# Shaping a nanobody against a PqqD family protein

The target is a PqqD family protein from Alphaproteobacteria, or possibly one domain of it. The site is a largely helical surface that mixes acidic and hydrophobic side chains, and the binder is a 116-residue nanobody. All structures and binding changes here are computational predictions, not observations.

Target sequence: MIRWRRHPEAQATELDGEAFLVRRDRDAILHLNPTATALWRALDEPTSRDELVDVFALAYPEEPADRLTGDLDRALAALVADGMVTTDDE

Starting nanobody: QVQLQESGGGLVQAGGSLRLSCAASGNISSDTAMGWYRQAPGKEREFVAGIRNKLILYADSVKGRFTISRDNAKNTVYLQMNSLKPEDTAVYYCAAAANLGKDFYWGQGTQVTVSS

Predicted complex (target, then binder):
């Protein structure tokens, strides 16, 4: 079972409900929109995809379930690609 | 069949606190996502907080003031509301989501009124 977690070197500052992420070992700043910020906040503990989908279904009840799942998968992949989130294979 | 019953609503002065409870009954597991919505007069129902296992999500408007928690042995979710403001006045609804968001359940609602 795959779990997503914040990268240990990633740090966050929030302004007006949006996160700005940096890796301590890099210069770049990544700005998250409100939805990506909510995802970042949800990763305070390592979390599975199914846990994320059900809780985000509460937050976005008008979103069709398949679209919500796809949007979450893309957001997780982007955070991994940017080096802000890592995965554990358990 | 799942039923959600809210309690703990009432009238409170601004700056005060209330604790809402939502007891779940029926065929519901401890890993079902549960949460709270609210609807103020003339406004759309909005998400307040959600919990599944250790995963917690808050709306920005309540972060730092409201705390969601869950007692799995009682199948009960709580919303501790501190530093209440008149704009928190609303009917608060318990909700549950399961099956990757395909199953959705609502409570009947409990009124919270915050006077200035």
């Amino acid at each position: 079972m795959i779990r997503w977690r914040r990268h240990p070197e990633a740090q966050a500052t929030e302004l007006d409900g949006e996160a700005f992420l940096v890796r301590r070992d890099r210069d770049a700043i990544l700005h998250l929109n409100p939805t990506a910020t909510a995802l970042w906040r949800a990763l305070d503990e390592p979390t599975s995809r199914d846990e994320l989908v059900d809780v985000f279904a509460l937050a976005y009840p008008e979103e069709p379930a398949d679209r919500l799942t796809g949007d979450l998968d893309r957001a997780l992949a982007a955070l991994v690609a940017d080096g802000m989130v890592t995965t554990d294979d358990e | 069949q799942v039923q959600l019953q809210e309690s703990g609503g009432g009238l409170v002065q601004a700056g005060g606190s209330l604790r809402l409870s939502c007891a779940a009954s029926g065929n519901i597991s401890s890993d079902t996502a549960m949460g709270w919505y609210r609807q103020a007069p003339g406004k759309e129902r909005e998400f307040v907080a959600g919990i599944r296992n250790k995963l917690i999500l808050y709306a920005d408007s309540v972060k730092g003031r409201f705390t969601i928690s869950r007692d799995n042995a009682k199948n009960t979710v709580y919303l501790q509301m501190n530093s209440l403001k008149p704009e928190d006045t609303a009917v608060y609804y318990c909700a549950a989501a399961a099956n990757l968001g395909k199953d959705f359940y609502w409570g009947q609602g409990t009124q919270v009124t915050v006077s200035s």

Numbering runs sequentially along each chain rather than following an antibody scheme. Every replacement is in the binder, and each mutant is built on and compared with the current lead, initially the starting design.

## CDR2 and its neighbors

Problem: Is changing glycine 35 to asparagine and leucine 57 to isoleucine likely to strengthen binding?

Solution: No, it probably weakens it. In the lead, Gly35 of CDR1 grazes target Leu58, while Leu57 of CDR2 rests on target Val55 and Phe56. The mutant has no reliable pose. Crowding at 35 or altered branching at 57 could be responsible.

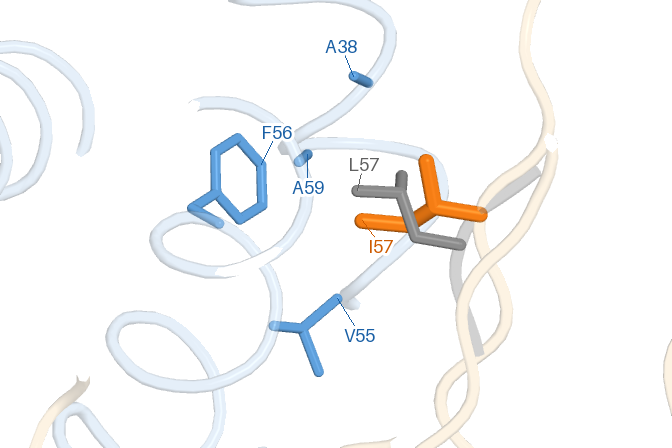
Leucine 57 to isoleucine near target Ala38, Val55, Phe56 and Ala59, with the old side chain gray, the new one orange and target residues blue. Throughout, dashed lines are the polar contacts of just the one model drawn; the text goes by what most predictions agree on, which may be fewer bonds.

Problem: Is there any binding penalty from glycine 35 to serine with lysine 54 to glycine?

Solution: Yes, a large predicted penalty. No convincing complex forms in the model. Removing the Lys54 side chain takes away what lay against target Glu45 and may loosen CDR2, while serine adds bulk near target Leu58. Their effects cannot be separated.

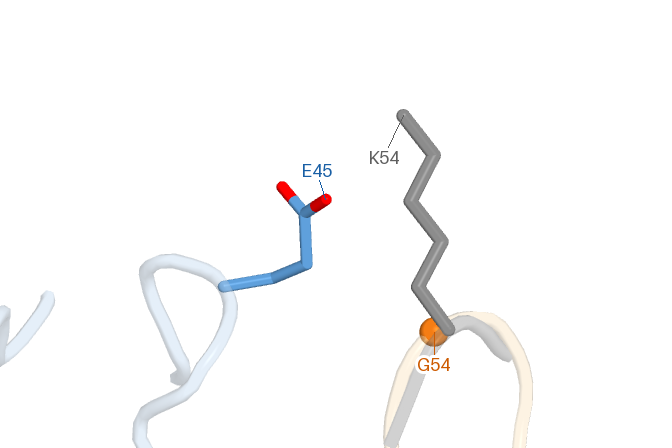
Lysine 54 to glycine beside target Glu45, with the mutant laid onto the earlier design's pose.

Problem: Should you worry about changing leucine 55 to phenylalanine and leucine 57 to arginine?

Solution: Yes, binding is predicted to worsen. Leu55 nestles among target Ala42, Glu51, Leu52 and Val55, and Leu57 covers the adjoining hydrophobic surface. A larger ring or a charge may fit poorly here, although the mutant's placement is too uncertain to tell.

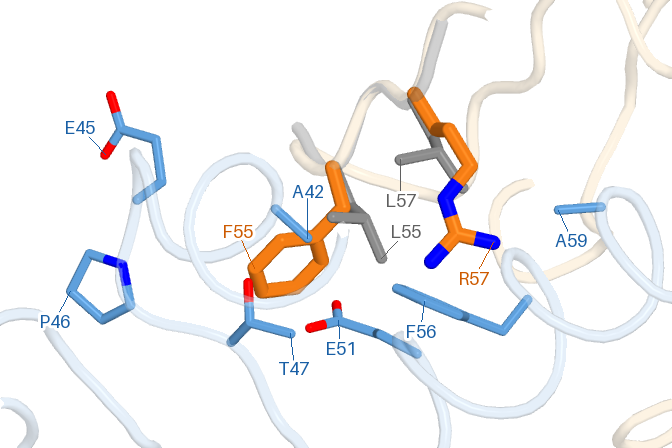
Leucine 55 to phenylalanine and leucine 57 to arginine, laid onto the earlier pose near target Ala42, Glu51, Phe56 and Ala59.

Problem: Suppose you change tyrosine 58 to asparagine. What happens to binding?

Solution: Predicted binding stays about the same. Binder Tyr58, in CDR2, only brushes target Arg41, and asparagine makes no lasting contact, so there seems little to lose. Leucine and tyrosine are different chemistry, but it is position that matters here: this ring lies at the margin. The lead is unchanged.

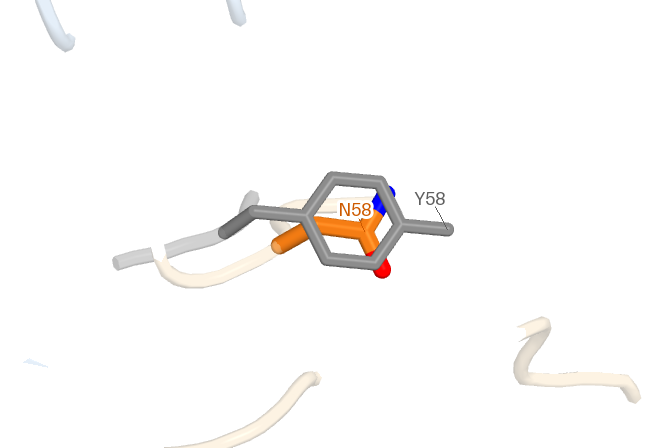
Tyrosine 58 to asparagine, with no target residue close enough to be drawn.

Problem: Evaluate arginine 52 to lysine: better binder, worse binder, or equivalent?

Solution: A better binder, by prediction, and it becomes the current lead. Lysine keeps arginine's packing on target Glu51 and salt bridge to target Asp54, but gives up a hydrogen bond to the backbone of target Asp50. Binder Leu55 now also reaches target Thr47. Perhaps the slimmer side chain lets CDR2 settle more comfortably.

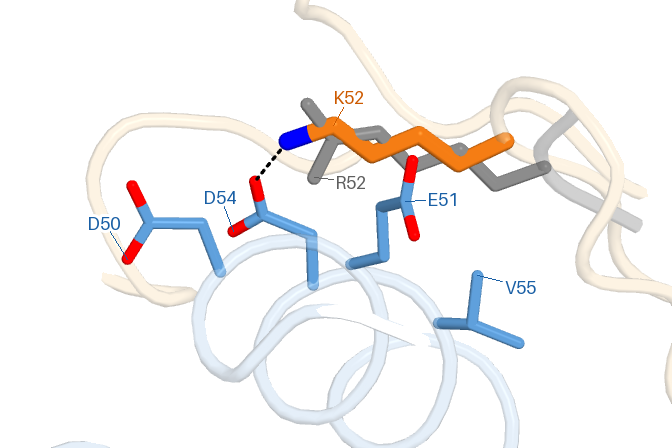
Arginine 52 to lysine among target Asp50, Glu51, Asp54 and Val55.

Problem: Is leucine 55 to tyrosine with leucine 57 to proline likely to strengthen binding?

Solution: No, it probably weakens it greatly. Both leucines cover the patch around target Val55, and the mutant cannot be placed with confidence. Tyrosine may be too large, or proline may distort the backbone.

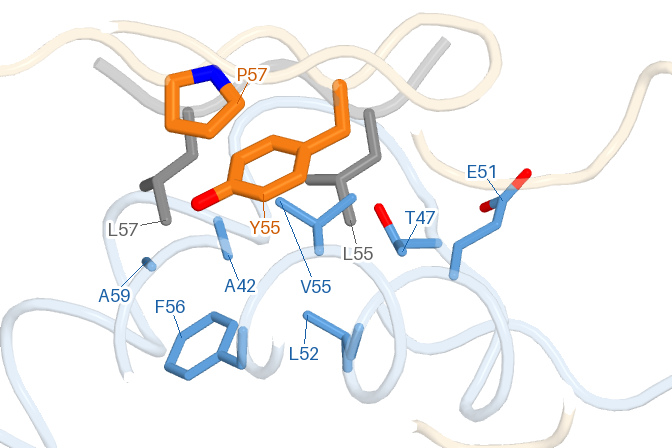
Leucine 55 to tyrosine and leucine 57 to proline near target Ala42, Leu52, Val55 and Phe56.

Problem: Does asparagine 53 to lysine carry a binding penalty?

Solution: Yes, the model predicts one. Asn53 of CDR2 hydrogen-bonds to target Glu51 and lies against it. Lysine keeps the packing and substitutes a salt bridge, but binder Leu55 loses target Thr47. A short, neutral hydrogen bond may position this loop better than a flexible charge does.

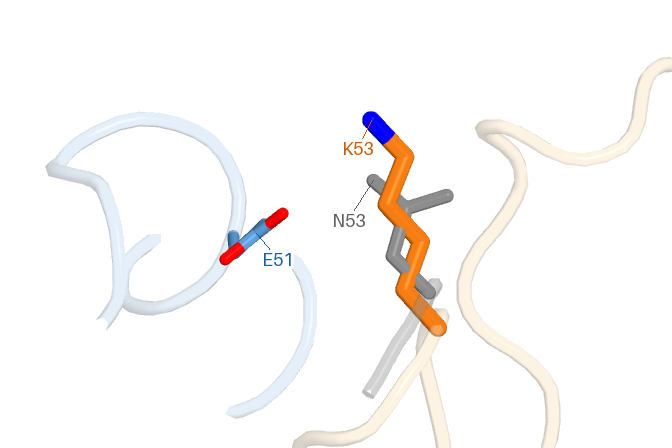
Asparagine 53 to lysine beside target Glu51.

## The helix face around target Asp54 and Leu58

Problem: Is alanine 33 to tyrosine with lysine 52 to asparagine cause for concern?

Solution: Yes, binding is predicted to worsen sharply. Ala33 of CDR1 sits against target Asp54, Val55 and Leu58, probably leaving little room for a ring. Asparagine also lacks the reach and charge that Lys52 brings to target Glu51 and Asp54. No dependable pose emerges, and either replacement could be the cause.

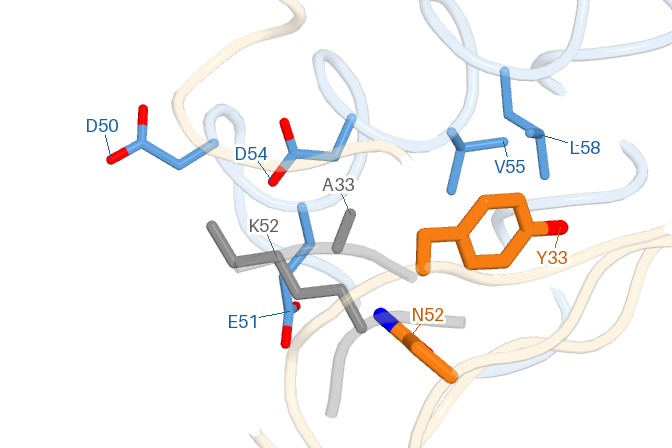
Alanine 33 to tyrosine and lysine 52 to asparagine near target Glu51, Asp54, Val55 and Leu58.

Problem: You introduce alanine 97 to leucine and glycine 101 to arginine. What happens to binding?

Solution: Predicted binding increases, and both CDR3 replacements join the current lead. Ala97 touches target Leu58, whereas leucine also reaches target Asp54. Arg101 exchanges glycine's backbone hydrogen bond to Asp54 for a salt bridge, and lies along target Val53 and Asp54. Binder Ala33, Tyr37 and Leu100 lose packing on target Val55, Leu58 and Asp50, respectively. The added coverage and charge pairing plausibly outweigh this, but the credit is shared.

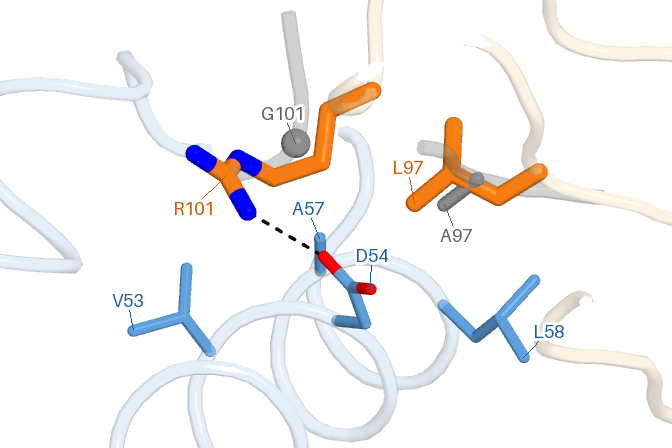
Alanine 97 to leucine and glycine 101 to arginine against target Val53, Asp54, Ala57 and Leu58.

Problem: Do alanine 33 to leucine and isoleucine 51 to threonine give a better, worse or equivalent binder?

Solution: A far worse binder is predicted, with no trustworthy pose. Leucine may crowd target Asp54 and Leu58, where Ala33 fits closely. Ile51 of CDR2 hardly meets target Val55, but a polar replacement could disturb the nanobody's own packing.

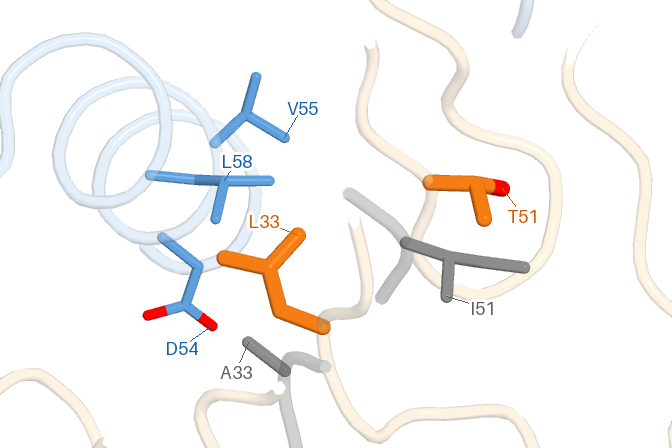
Alanine 33 to leucine and isoleucine 51 to threonine near target Asp54, Val55 and Leu58.

Problem: Is glycine 50 to alanine likely to strengthen binding?

Solution: Yes, likely, and it enters the current lead. Either residue at this CDR2 position only skims target Val55 and Leu58. Framework Tyr37 gains a hydrogen bond to the backbone of target Ala59, while binder Ala33 and Phe47 lose target Leu58 and binder Leu55 loses target Thr47. These contacts do not clearly explain the gain; alanine may steady the backbone.

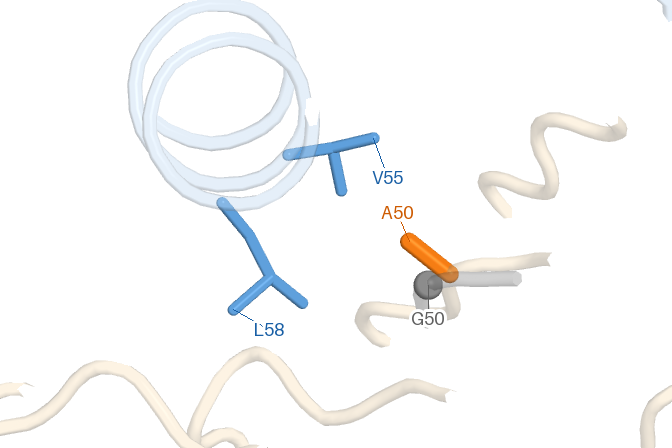
Glycine 50 to alanine near target Val55 and Leu58.

Problem: Any binding penalty from lysine 52 to leucine?

Solution: None is predicted, and no bonus either, so lysine stays. Leucine forfeits the salt bridge to target Asp54, yet still lies against target Glu51 and Asp54 and adds target Val55. Nonpolar packing apparently compensates for the charge.

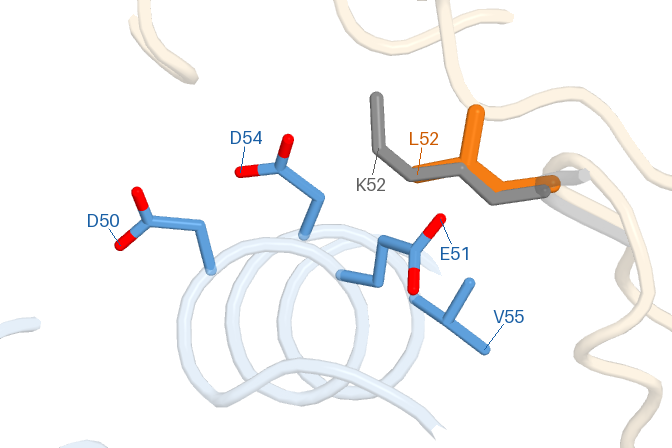
Lysine 52 to leucine among target Asp50, Glu51, Asp54 and Val55.

Problem: Should glycine 35 to arginine with phenylalanine 104 to alanine worry you?

Solution: Yes, modelled binding is much worse, and no credible pose is found. Arginine puts a long, charged chain beside target Leu58, while alanine removes the CDR3 ring that rests on target Leu58 and Pro61. This mutant cannot show which matters more.

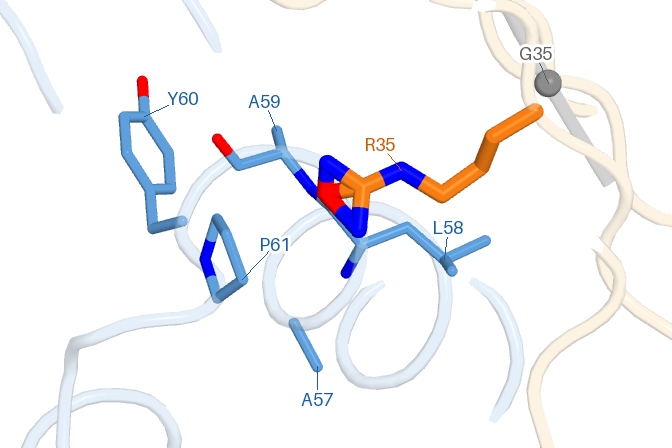
Glycine 35 to arginine near target Ala57, Leu58, Ala59, Tyr60 and Pro61.

Problem: What happens to binding if you change alanine 96 to proline and leucine 97 to isoleucine?

Solution: It is expected to stay put, and neither replacement is kept. Position 96 of CDR3 remains at the fringe of target Leu58. Ile97 keeps that leucine covered but trades target Ala57 for Asp54. Binder Tyr37, Phe47 and Leu57 gain packing, while Arg101 loses some and Tyr37 drops its bond to target Ala59. The exchanges seem to cancel.

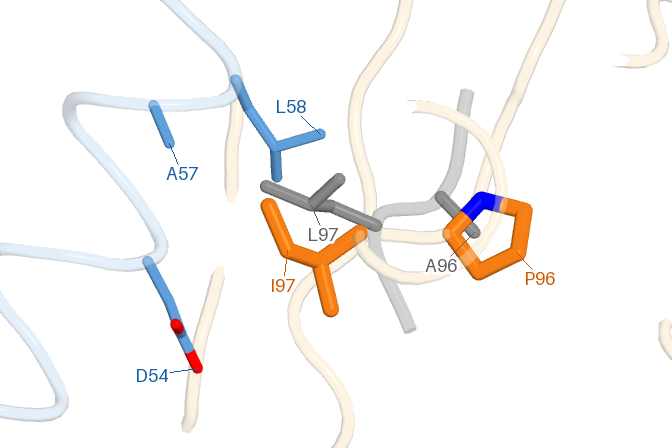
Alanine 96 to proline and leucine 97 to isoleucine near target Asp54, Ala57 and Leu58.

Problem: Evaluate lysine 52 to asparagine alone: better, worse or equivalent?

Solution: The prediction is a far worse binder. Asparagine hydrogen-bonds to target Asp54 but loses both the salt bridge and the packing on target Glu51 and Asp54. Since leucine manages without a charge, the missing feature is probably the hydrocarbon surface that arginine, lysine and leucine all offer.

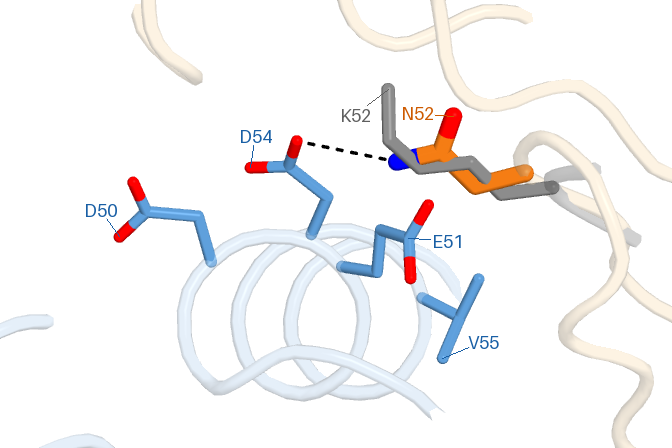
Lysine 52 to asparagine among target Asp50, Glu51, Asp54 and Val55.

## The surface around target Phe56 and Leu58

Problem: Are leucine 57 to phenylalanine and phenylalanine 104 to arginine likely to strengthen binding?

Solution: Yes, likely, and both pass into the current lead. Leu57 by now contacts only target Val55, whereas phenylalanine spans target Ala38, Ala42, Val55, Phe56, Ala59 and Tyr60. Arg104 gives up the ring's packing on target Leu58 and Pro61 for a hydrogen bond to the backbone of target Ala57. Binder Tyr37 and Phe47 regain target Leu58 and Leu55 regains target Thr47, though Tyr37 loses its bond to target Ala59. Filling the hydrophobic hollow is an appealing explanation, but neither replacement is tested alone.

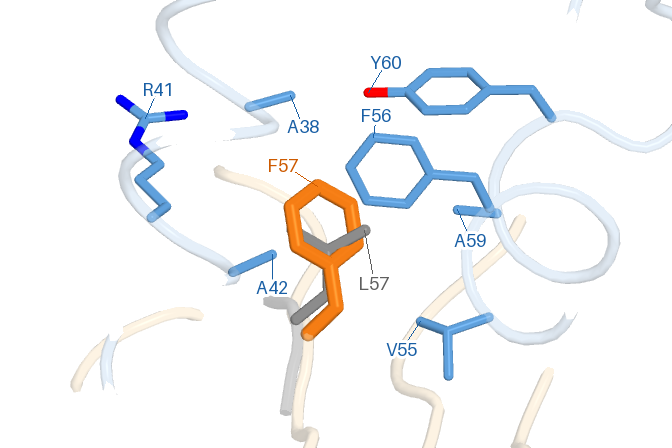
Leucine 57 to phenylalanine among target Ala38, Ala42, Val55, Phe56, Ala59 and Tyr60.

Problem: Is there a binding penalty from glycine 35 to proline?

Solution: Yes, a heavy predicted one, with no reliable pose. Gly35 scarcely contacts target Leu58, so lost packing is an unlikely cause. Together with the paired mutants carrying asparagine, serine or arginine here, this suggests little room for a side chain. Proline may also strain the backbone.

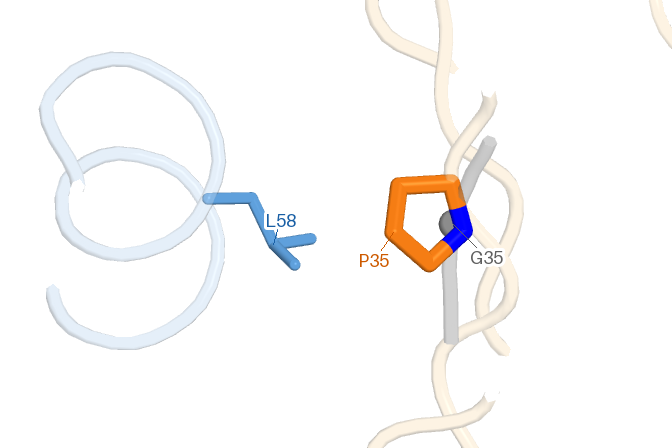
Glycine 35 to proline beside target Leu58.

## The whole interface

The best design carries Ala50, Lys52, Phe57, Leu97, Arg101 and Arg104. It is predicted to bind far better than the starting nanobody, and its interface is modelled with confidence.

Final nanobody: QVQLQESGGGLVQAGGSLRLSCAASGNISSDTAMGWYRQAPGKEREFVAAIKNKLIFYADSVKGRFTISRDNAKNTVYLQMNSLKPEDTAVYYCAALANLRKDRYWGQGTQVTVSS

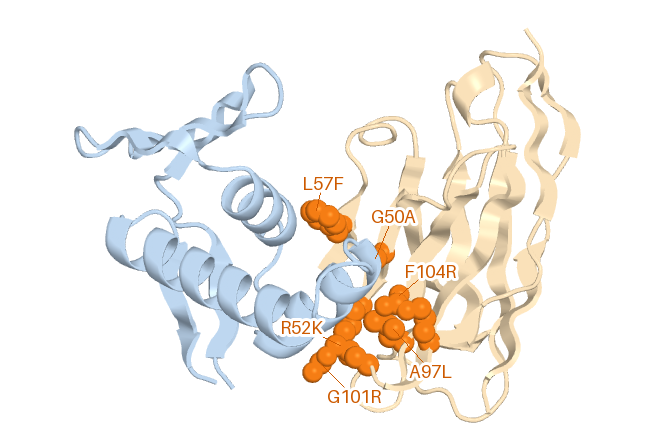
The final complex, with the target pale blue, the binder pale orange and side chains that differ from the start shown as orange spheres.

The predictions favor hydrophobic coverage of the target helix around Val55 and Leu58. Binder Leu55 and Phe57 fill the surface between target Ala42, Val55 and Phe56, while binder Tyr37, Phe47, Ala50 and Leu97 surround target Leu58.

Along the acidic edge, they favor side chains that pack as well as pair. Position 52 suits lysine or leucine against target Glu51 and Asp54, and position 53 suits an asparagine bonded to Glu51. Binder Arg101 pairs with target Asp54, Arg104 reaches the backbone of target Ala57, and framework Asp60 pairs with target Arg41.

The predictions argue against asparagine at binder position 52, lysine at 53 and proline at 35. More tentatively, because the evidence comes from paired replacements, they favor keeping Gly35 and Ala33 small, avoiding aromatic rings at 55, and keeping charge or proline out of 57.